# Side-chain edits in a nanobody directed at a CHRD domain-containing protein

The target was a CHRD domain-containing protein from Pseudomonadota: MQSRAVSHLMTRLVLVGGALFFSITAHAGEADVVAATATKTGENTYRFDVTVAHDDTGWDHYANVWQVIGPDGAIIGERILAHPHVNEQPFTRSLSGVSIPTDITGVTLRAGDLVHEFGGAELYLELPSEVGQTVTVSD

The starting binder was a nanobody (VHH): QVQLQESGGGLVQAGGSLRLSCAASGNIYDLNSLGWYRQAPGKEREFVAAINRFGNTEYADSVKGRFTISRDNAKNTVYLQMNSLKPEDTAVYYCASGFNKYWGQGTQVTVSS

In silico complex, binder last:
């Protein structure tokens, strides 16, 4: 028993209350980009490794694409995410040979899902400047 | 609306070849990605191959080196050339577009031993 235990009981209830809010937010949401790596592979070509998190539930709702977006909003690169990853979350998929003009110095990575499209977290990445260099960003 | 019509399925002996076609129509943005999937009875749907608007291709490991995906943008048609077919390739093959938002009705491929 504790008057302190009553306080810890309220602490436990706060945890339960916090857990209840987390349960509400456990709805299948937007696909989030949680990490990205760019490797410069040529004078104006890059490889991207992009890590996506999404509460995939099956073929009706899963992360289906991620994109490399230029500063003007143009789609520069696009990786099809071919199937649900219900148990492999977060997951990383790569795209090689992405051509980016030399006057573009940074890009945005975004992910889409079958239901919400592109509403989730995005990451901005400054491109590596020398062939063989990598840049990694994460949330 | 997106319309997807598969053709070219059939019965073939192991080691043989088939070429599947998928005629697609609809909004250009919904045809940005085109792909092939397959499903055998009692099994989960399986990715086979996909091609994006930039010509980048992806293949399932089980078909690499045997299958080739290509597209004809003037005809809005995607093809799957299937060589060295095996009995385990037997399935209904589905065309998909719009990053798997839209699906065709499927075409049966049966590979006999």
């Amino acid at each position: 028993m504790q008057s302190r235990a009553v306080s810890h009981l309220m602490t436990r209830l706060v945890l339960v209350g916090g857990a209840l809010f987390f349960s509400i937010t456990a709805h299948a949401g937007e696909a989030d980009v949680v990490a990205a790596t760019a490797t410069k592979t040529g004078e104006n070509t890059y490889r991207f490794d992009v890590t996506v998190a999404h509460d995939d539930t099956g073929w009706d709702h899963y992360a289906n694409v991620w994109q490399v977006i230029g500063p003007d909003g143009a789609i520069i690169g696009e990786r099809i995410l071919a199937h649900p990853h219900v148990n492999e979350q977060p997951f990383t998929r790569s795209l090689s040979g992405v051509s980016i003009p030399t006057d573009i110095t940074g890009v945005t990575l975004r992910a889409g899902d079958l239901v919400h499209e592109f509403g989730g977290a995005e990451l901005y990445l400054e491109l590596p400047s020398e062939v063989g260099q990598t840049v990694t960003v994460s949330d | 609306q997106v319309q997807l019509q598969e053709s070219g399925g059939g019965l073939v002996q192991a080691g043989g070849s088939l070429r599947l076609s998928c005629a697609a129509s609809g909004n250009i943005y919904d045809l940005n990605s085109l792909g092939w999937y397959r499903q055998a009875p009692g099994k989960e749907r399986e990715f086979v191959a996909a091609i994006n608007r930039f010509g980048n291709t992806e293949y399932a490991d089980s078909v690499k080196g045997r299958f080739t995906i290509s597209r004809d943008n003037a005809k809005n048609t995607v093809y799957l050339q299937m060589n060295s077919l095996k009995p385990e390739d037997t399935a209904v093959y589905y065309c998909a577009s719009g990053f798997n938002k839209y699906w065709g009705q499927g075409t049966q491929v049966t590979v006999s031993s």

The site comprised target strands bearing Asn64, Val65 and Ile76 through Ile80, with loops bearing Trp59, Ala82, Leu114 and Glu117. The binder's CDR2 lay against the stretch from Ile75 to Ile80, its CDR3 reached Asn64 and Glu117, and its framework covered Trp59 and Ala82. Numbering is sequential along each chain and follows no antibody scheme.

All structures and binding effects described here were predicted, and none was measured. Each mutant was built on and compared with the parent sequence, meaning the best design up to that point.

(1) Predicted affinity for the S33N/I51V mutant went up. In CDR1, Asn33 rested against target Ile80, as serine had done. In CDR2, Ile51 had only grazed Ile80, and the shorter valine made no lasting contact. These small differences did not explain the gain. Both edits were carried forward.

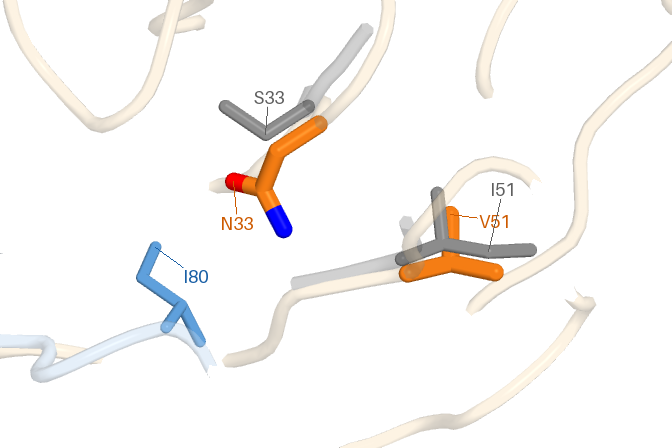
S33N/I51V near target Ile80, with old side chains in gray, new ones in orange and target residues in blue. Throughout, dashed lines are the polar contacts of just the one model drawn; the discussion ignores those that don't recur across predictions.

(2) In simulations, N32S/F54V/K101F bound far less favorably than the parent sequence, and no reliable complex emerged. Binder Asn32 had hardly touched the target, but Phe54 had covered target Ile75, Ile76, Gly77 and Glu78, and Lys101 had formed a salt bridge with target Glu117. Valine offers less surface and phenylalanine no charge, so either substitution could have been responsible. The edits were discarded.

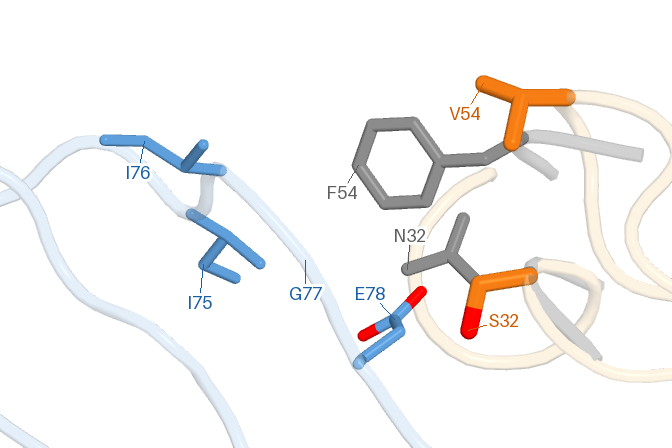
F54V/N32S laid onto the parent's pose, beside target Ile75, Ile76, Gly77 and Glu78.

(3) The prediction for F99M/K101R was a large fall in binding, with the nanobody's position left uncertain. In CDR3, the Phe99 ring had lain against target Asn64, Val65, Glu78 and Ile80, a surface that flexible methionine may fill poorly. Arginine preserved the charge with which Lys101 had met target Glu117, though in a bulkier group. Neither edit was kept.

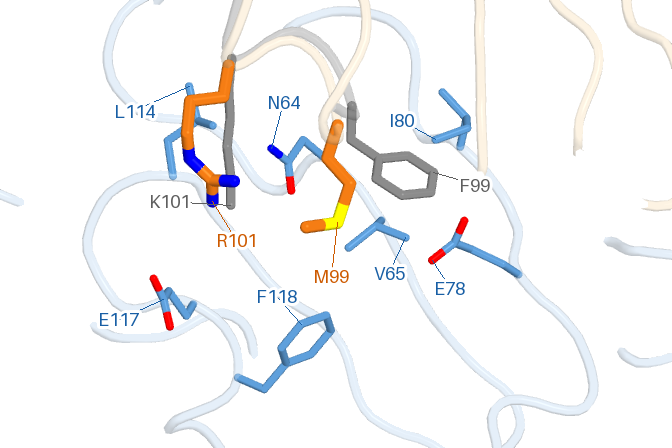
F99M/K101R with target Asn64, Val65, Glu78, Ile80, Leu114 and Glu117.

(4) In silico, the affinity of N33Y/R53D/F54Y declined steeply, and the mutant was set aside without a credible pose. Binder Arg53 had been paired with target Glu78, which aspartate would be expected to repel. The other edits placed a large ring beside target Ile80 and added a hydroxyl to the ring covering target Ile75 through Glu78. Their contributions could not be separated.

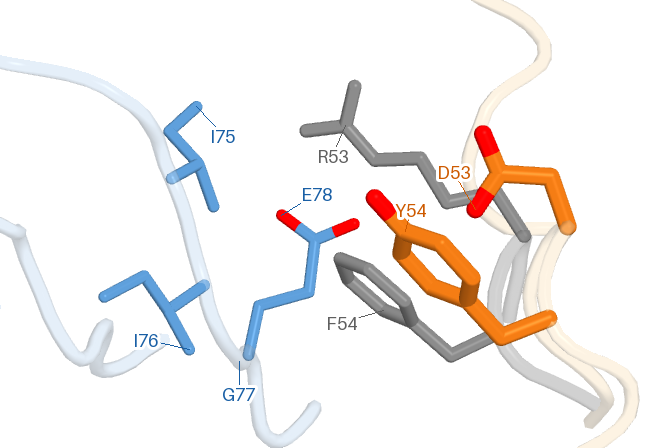
F54Y/R53D superimposed on the parent's pose, with target Ile75 through Glu78.

(5) Predicted affinity for R53Q/F99L dropped sharply, and no binding mode could be trusted. Glutamine removed the charge behind the salt bridge to target Glu78. Leucine kept position 99 hydrophobic but lacked the flat face that had met target Asn64, Val65 and Ile80, suggesting that hydrophobicity alone might not suffice. The parent sequence stood.

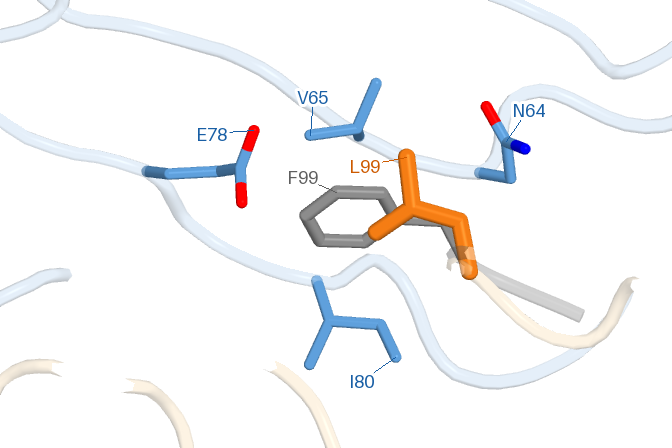
F99L among target Asn64, Val65, Glu78 and Ile80.

(6) In the modelled complex, N33E/E58W bound more favorably than the parent sequence. Binder Glu33 maintained the contact with target Ile80. In CDR2, Trp58 gave up glutamate's salt bridge to target Arg79 but lay across Arg79, Ile80 and Leu95, while binder Ala50 lost its packing against Ile80. The broad indole plausibly buried enough surface to outweigh an exposed ion pair, although it was not tested alone. Both edits were retained.

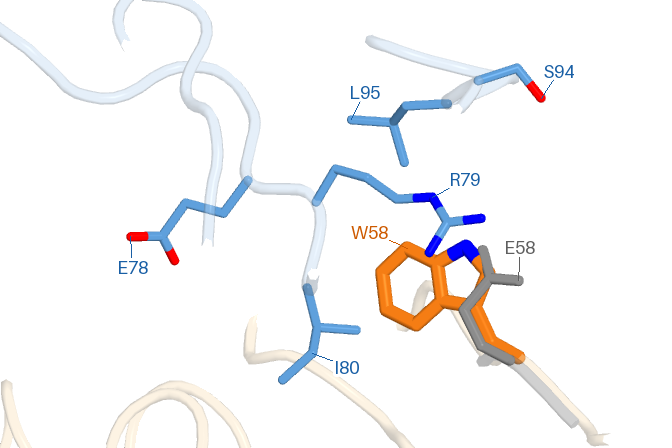
E58W with target Arg79, Ile80 and Leu95.

(7) For N32H/E33F/N56L, computed binding was far weaker and the docking unresolved. Binder Asn32 had brushed target Glu78, Glu33 had met Ile80, and Asn56 had rested on Leu95. Although phenylalanine and leucine would seem suited to those hydrophobic partners, a ring at position 33 may have crowded the strand, as tyrosine may have done earlier. The edits were dropped.

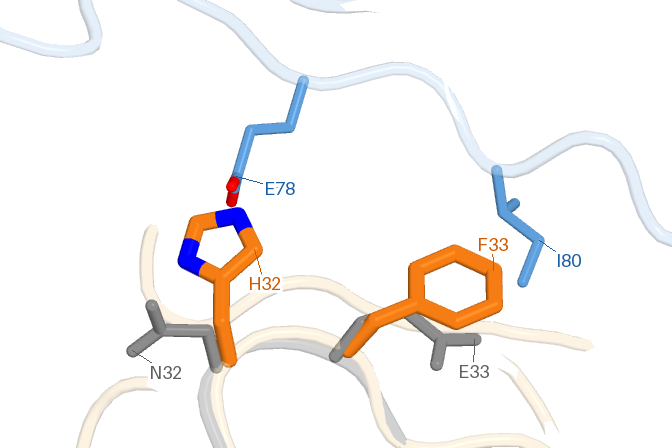
E33F/N32H placed on the parent's pose, near target Glu78 and Ile80.

(8) In silico, V51T/F99Y/N100A improved on the affinity of the parent sequence. Binder Tyr99 preserved the ring packing and the backbone hydrogen bond to target Asn64, and added a hydrogen bond to target Glu78. Ala100 surrendered asparagine's hydrogen bonds to target Tyr62 and the Ala82 backbone, while Thr51, like valine, made no steady contact. Elsewhere in the binder, Asn32 gained a hydrogen bond to Glu78, Asn52 switched from that residue's backbone to its side chain, Phe47 reached Ile80, and Tyr37 lost hold of Ala82. The richer bonding around Glu78 may have outweighed the losses. All three edits were carried forward.

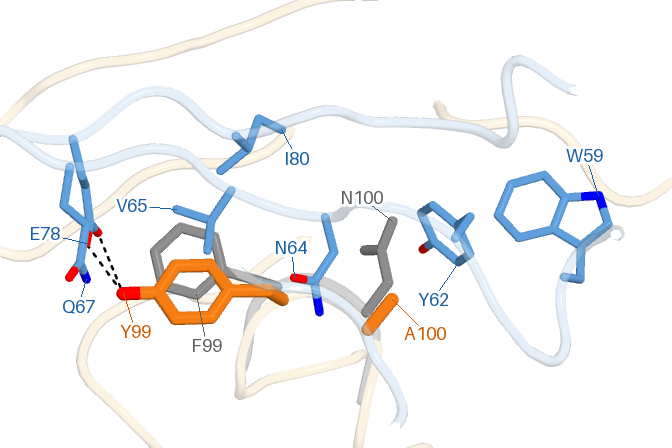
F99Y/N100A with target Tyr62, Asn64, Val65, Glu78 and Ile80.

(9) Predicted affinity for N52D/A100Y went down greatly, leaving no dependable pose. Aspartate put a negative charge where binder Asn52 had hydrogen-bonded to acidic target Glu78. Tyrosine demanded much more room than Ala100, which had only skimmed target Tyr62 and Leu114. Repulsion and crowding were both plausible, and the mutant was abandoned.

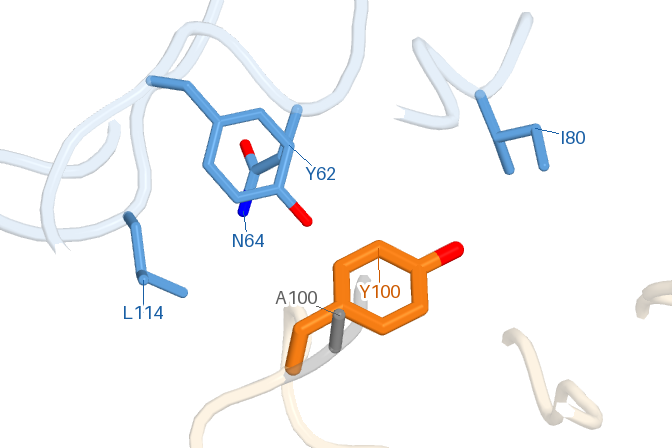
A100Y overlaid on the parent's pose, with target Tyr62, Asn64, Ile80 and Leu114.

(10) In simulations, N32H/E33L bound much less favorably than the parent sequence and could not be placed with confidence. Histidine replaced the asparagine now bonded to target Glu78, and leucine replaced the glutamate against target Ile80. As with tyrosine and phenylalanine, a bulky hydrophobic residue at binder position 33 accompanied a large loss, though His32 might equally have caused it. Neither edit was adopted.

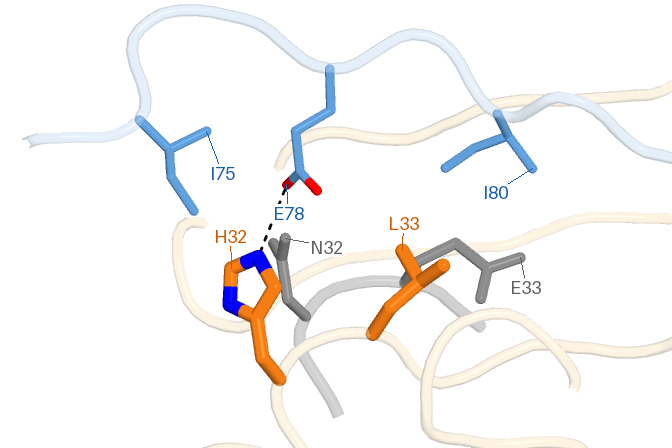
E33L/N32H beside target Ile75, Glu78 and Ile80.

(11) The prediction for N32H/N56K/K101W was far poorer binding, with no well-defined complex. Binder Asn56 had by now been only marginally in touch with target Glu78 and Leu95. Tryptophan could not reproduce the salt bridge from Lys101 to target Glu117, but His32 had featured in two other large losses, so the cause remained ambiguous. The parent sequence was unchanged.

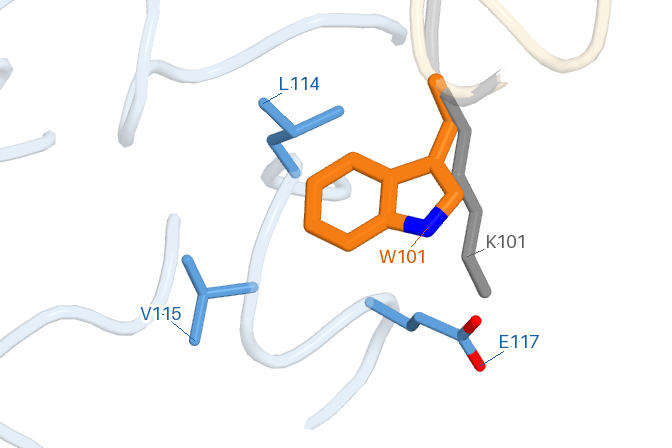
K101W set onto the parent's pose, near target Leu114, Val115 and Glu117.

(12) In silico, the affinity of F54N/W58E/Y99F fell far below that of the parent sequence, and its orientation was uncertain. The edits removed the ring over target Ile75 through Glu78, the indole over Arg79 and Ile80, and the hydroxyl bonded to Glu78. Since binder Glu58 and Phe99 had both been tolerated earlier, suspicion fell mainly on Asn54, without proof. The mutant was rejected.

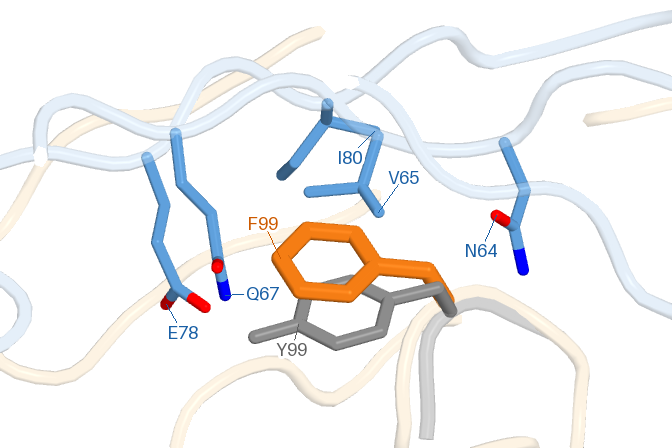
Y99F with target Asn64, Val65, Glu78 and Ile80.

(13) Predicted affinity for N32Q/N52Y/R53F decreased greatly, and no convincing pose was found. Both binder asparagines had been hydrogen-bonded to target Glu78, whereas Arg53 in this parent only grazed target Ile75. A longer amide and two rings may have disrupted the close polar fit around Glu78. None of the edits was kept.

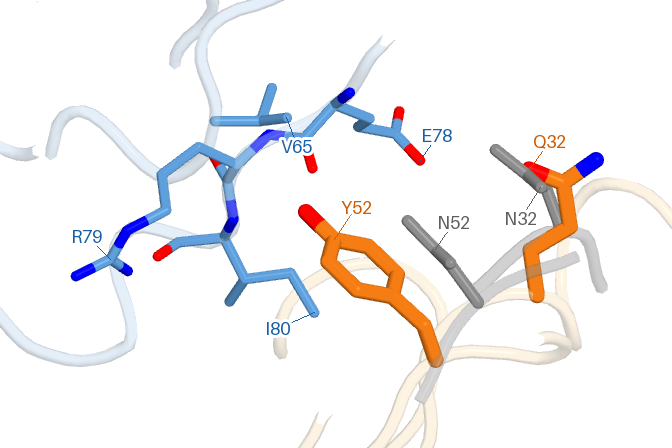
N52Y/N32Q near target Val65, Glu78, Arg79 and Ile80.

(14) When modelled with the target, F54N/Y99H bound far less favorably than the parent sequence, without settling into a clear position. Asparagine again removed the ring covering target Ile75 through Glu78. Histidine, smaller and more polar than tyrosine, probably could not both cover target Val65 and Ile80 and reach Glu78. These edits were also discarded.

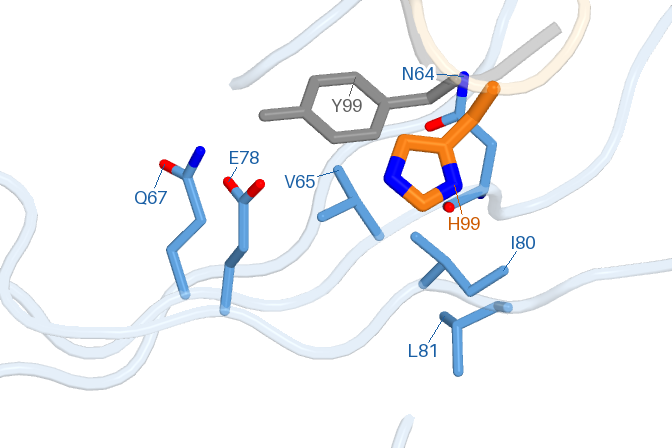
Y99H laid onto the parent's pose, with target Asn64, Val65, Glu78 and Ile80.

(15) The prediction for Y29S/E33G/A50T was that binding rose. Binder position 29 made no lasting contact before or after. Gly33 all but released target Ile80, while Thr50 packed against it where alanine had scarcely reached, suggesting that threonine took over this role. Binder Phe47 moved from Ile80 to target His83, Asn52 returned to the Glu78 backbone, and Asn32 lost its hydrogen bond to Glu78. All three edits were retained.

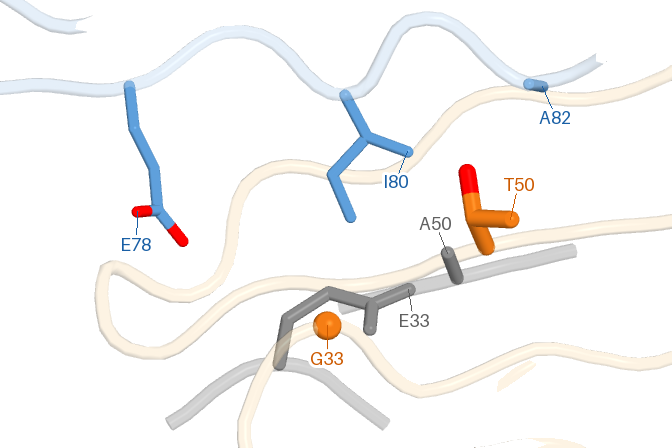
E33G/A50T with target Glu78, Ile80 and Ala82.

This mutant was the best design overall, with a confidently modelled interface and far better predicted binding than the start. It differed from the start by Y29S/S33G/A50T/I51T/E58W/F99Y/N100A.

Its sequence was: QVQLQESGGGLVQAGGSLRLSCAASGNISDLNGLGWYRQAPGKEREFVATTNRFGNTWYADSVKGRFTISRDNAKNTVYLQMNSLKPEDTAVYYCASGYAKYWGQGTQVTVSS

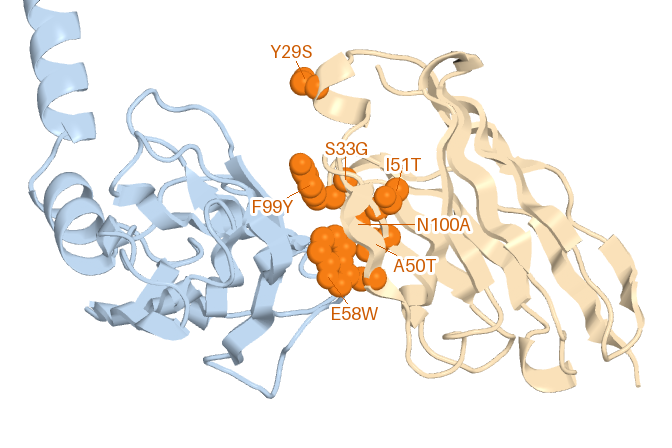
The whole final complex, with the target in pale blue, the binder in pale orange and side chains that differ from the start as orange spheres.

The predictions favored a binder that covered the target strand around Glu78 and Ile80 with aromatic side chains: Phe54 over Ile75 through Glu78, Trp58 over Arg79, Ile80 and Leu95, and Tyr99 over Asn64, Val65 and Ile80. Target Glu78 was best met by hydrogen-bond donors and positive charge, supplied by binder Asn52, Arg53 and Tyr99, and Ile80 also accommodated the compact Thr50. At the margins, binder Lys101 paired with target Glu117, framework Tyr37, Arg45 and Trp103 lay against target Trp59, and Phe47 covered target Ala82 and His83.

The predictions disfavored acidic binder residues at 52 or 53, bulky hydrophobic residues at 33, a large ring at 100, and anything smaller than phenylalanine at 99. Every mutant that replaced Asn32, Phe54, Asn56 or Lys101 also fared much worse in the models. Because edits were always made in combination, these preferences remain inferences about individual positions.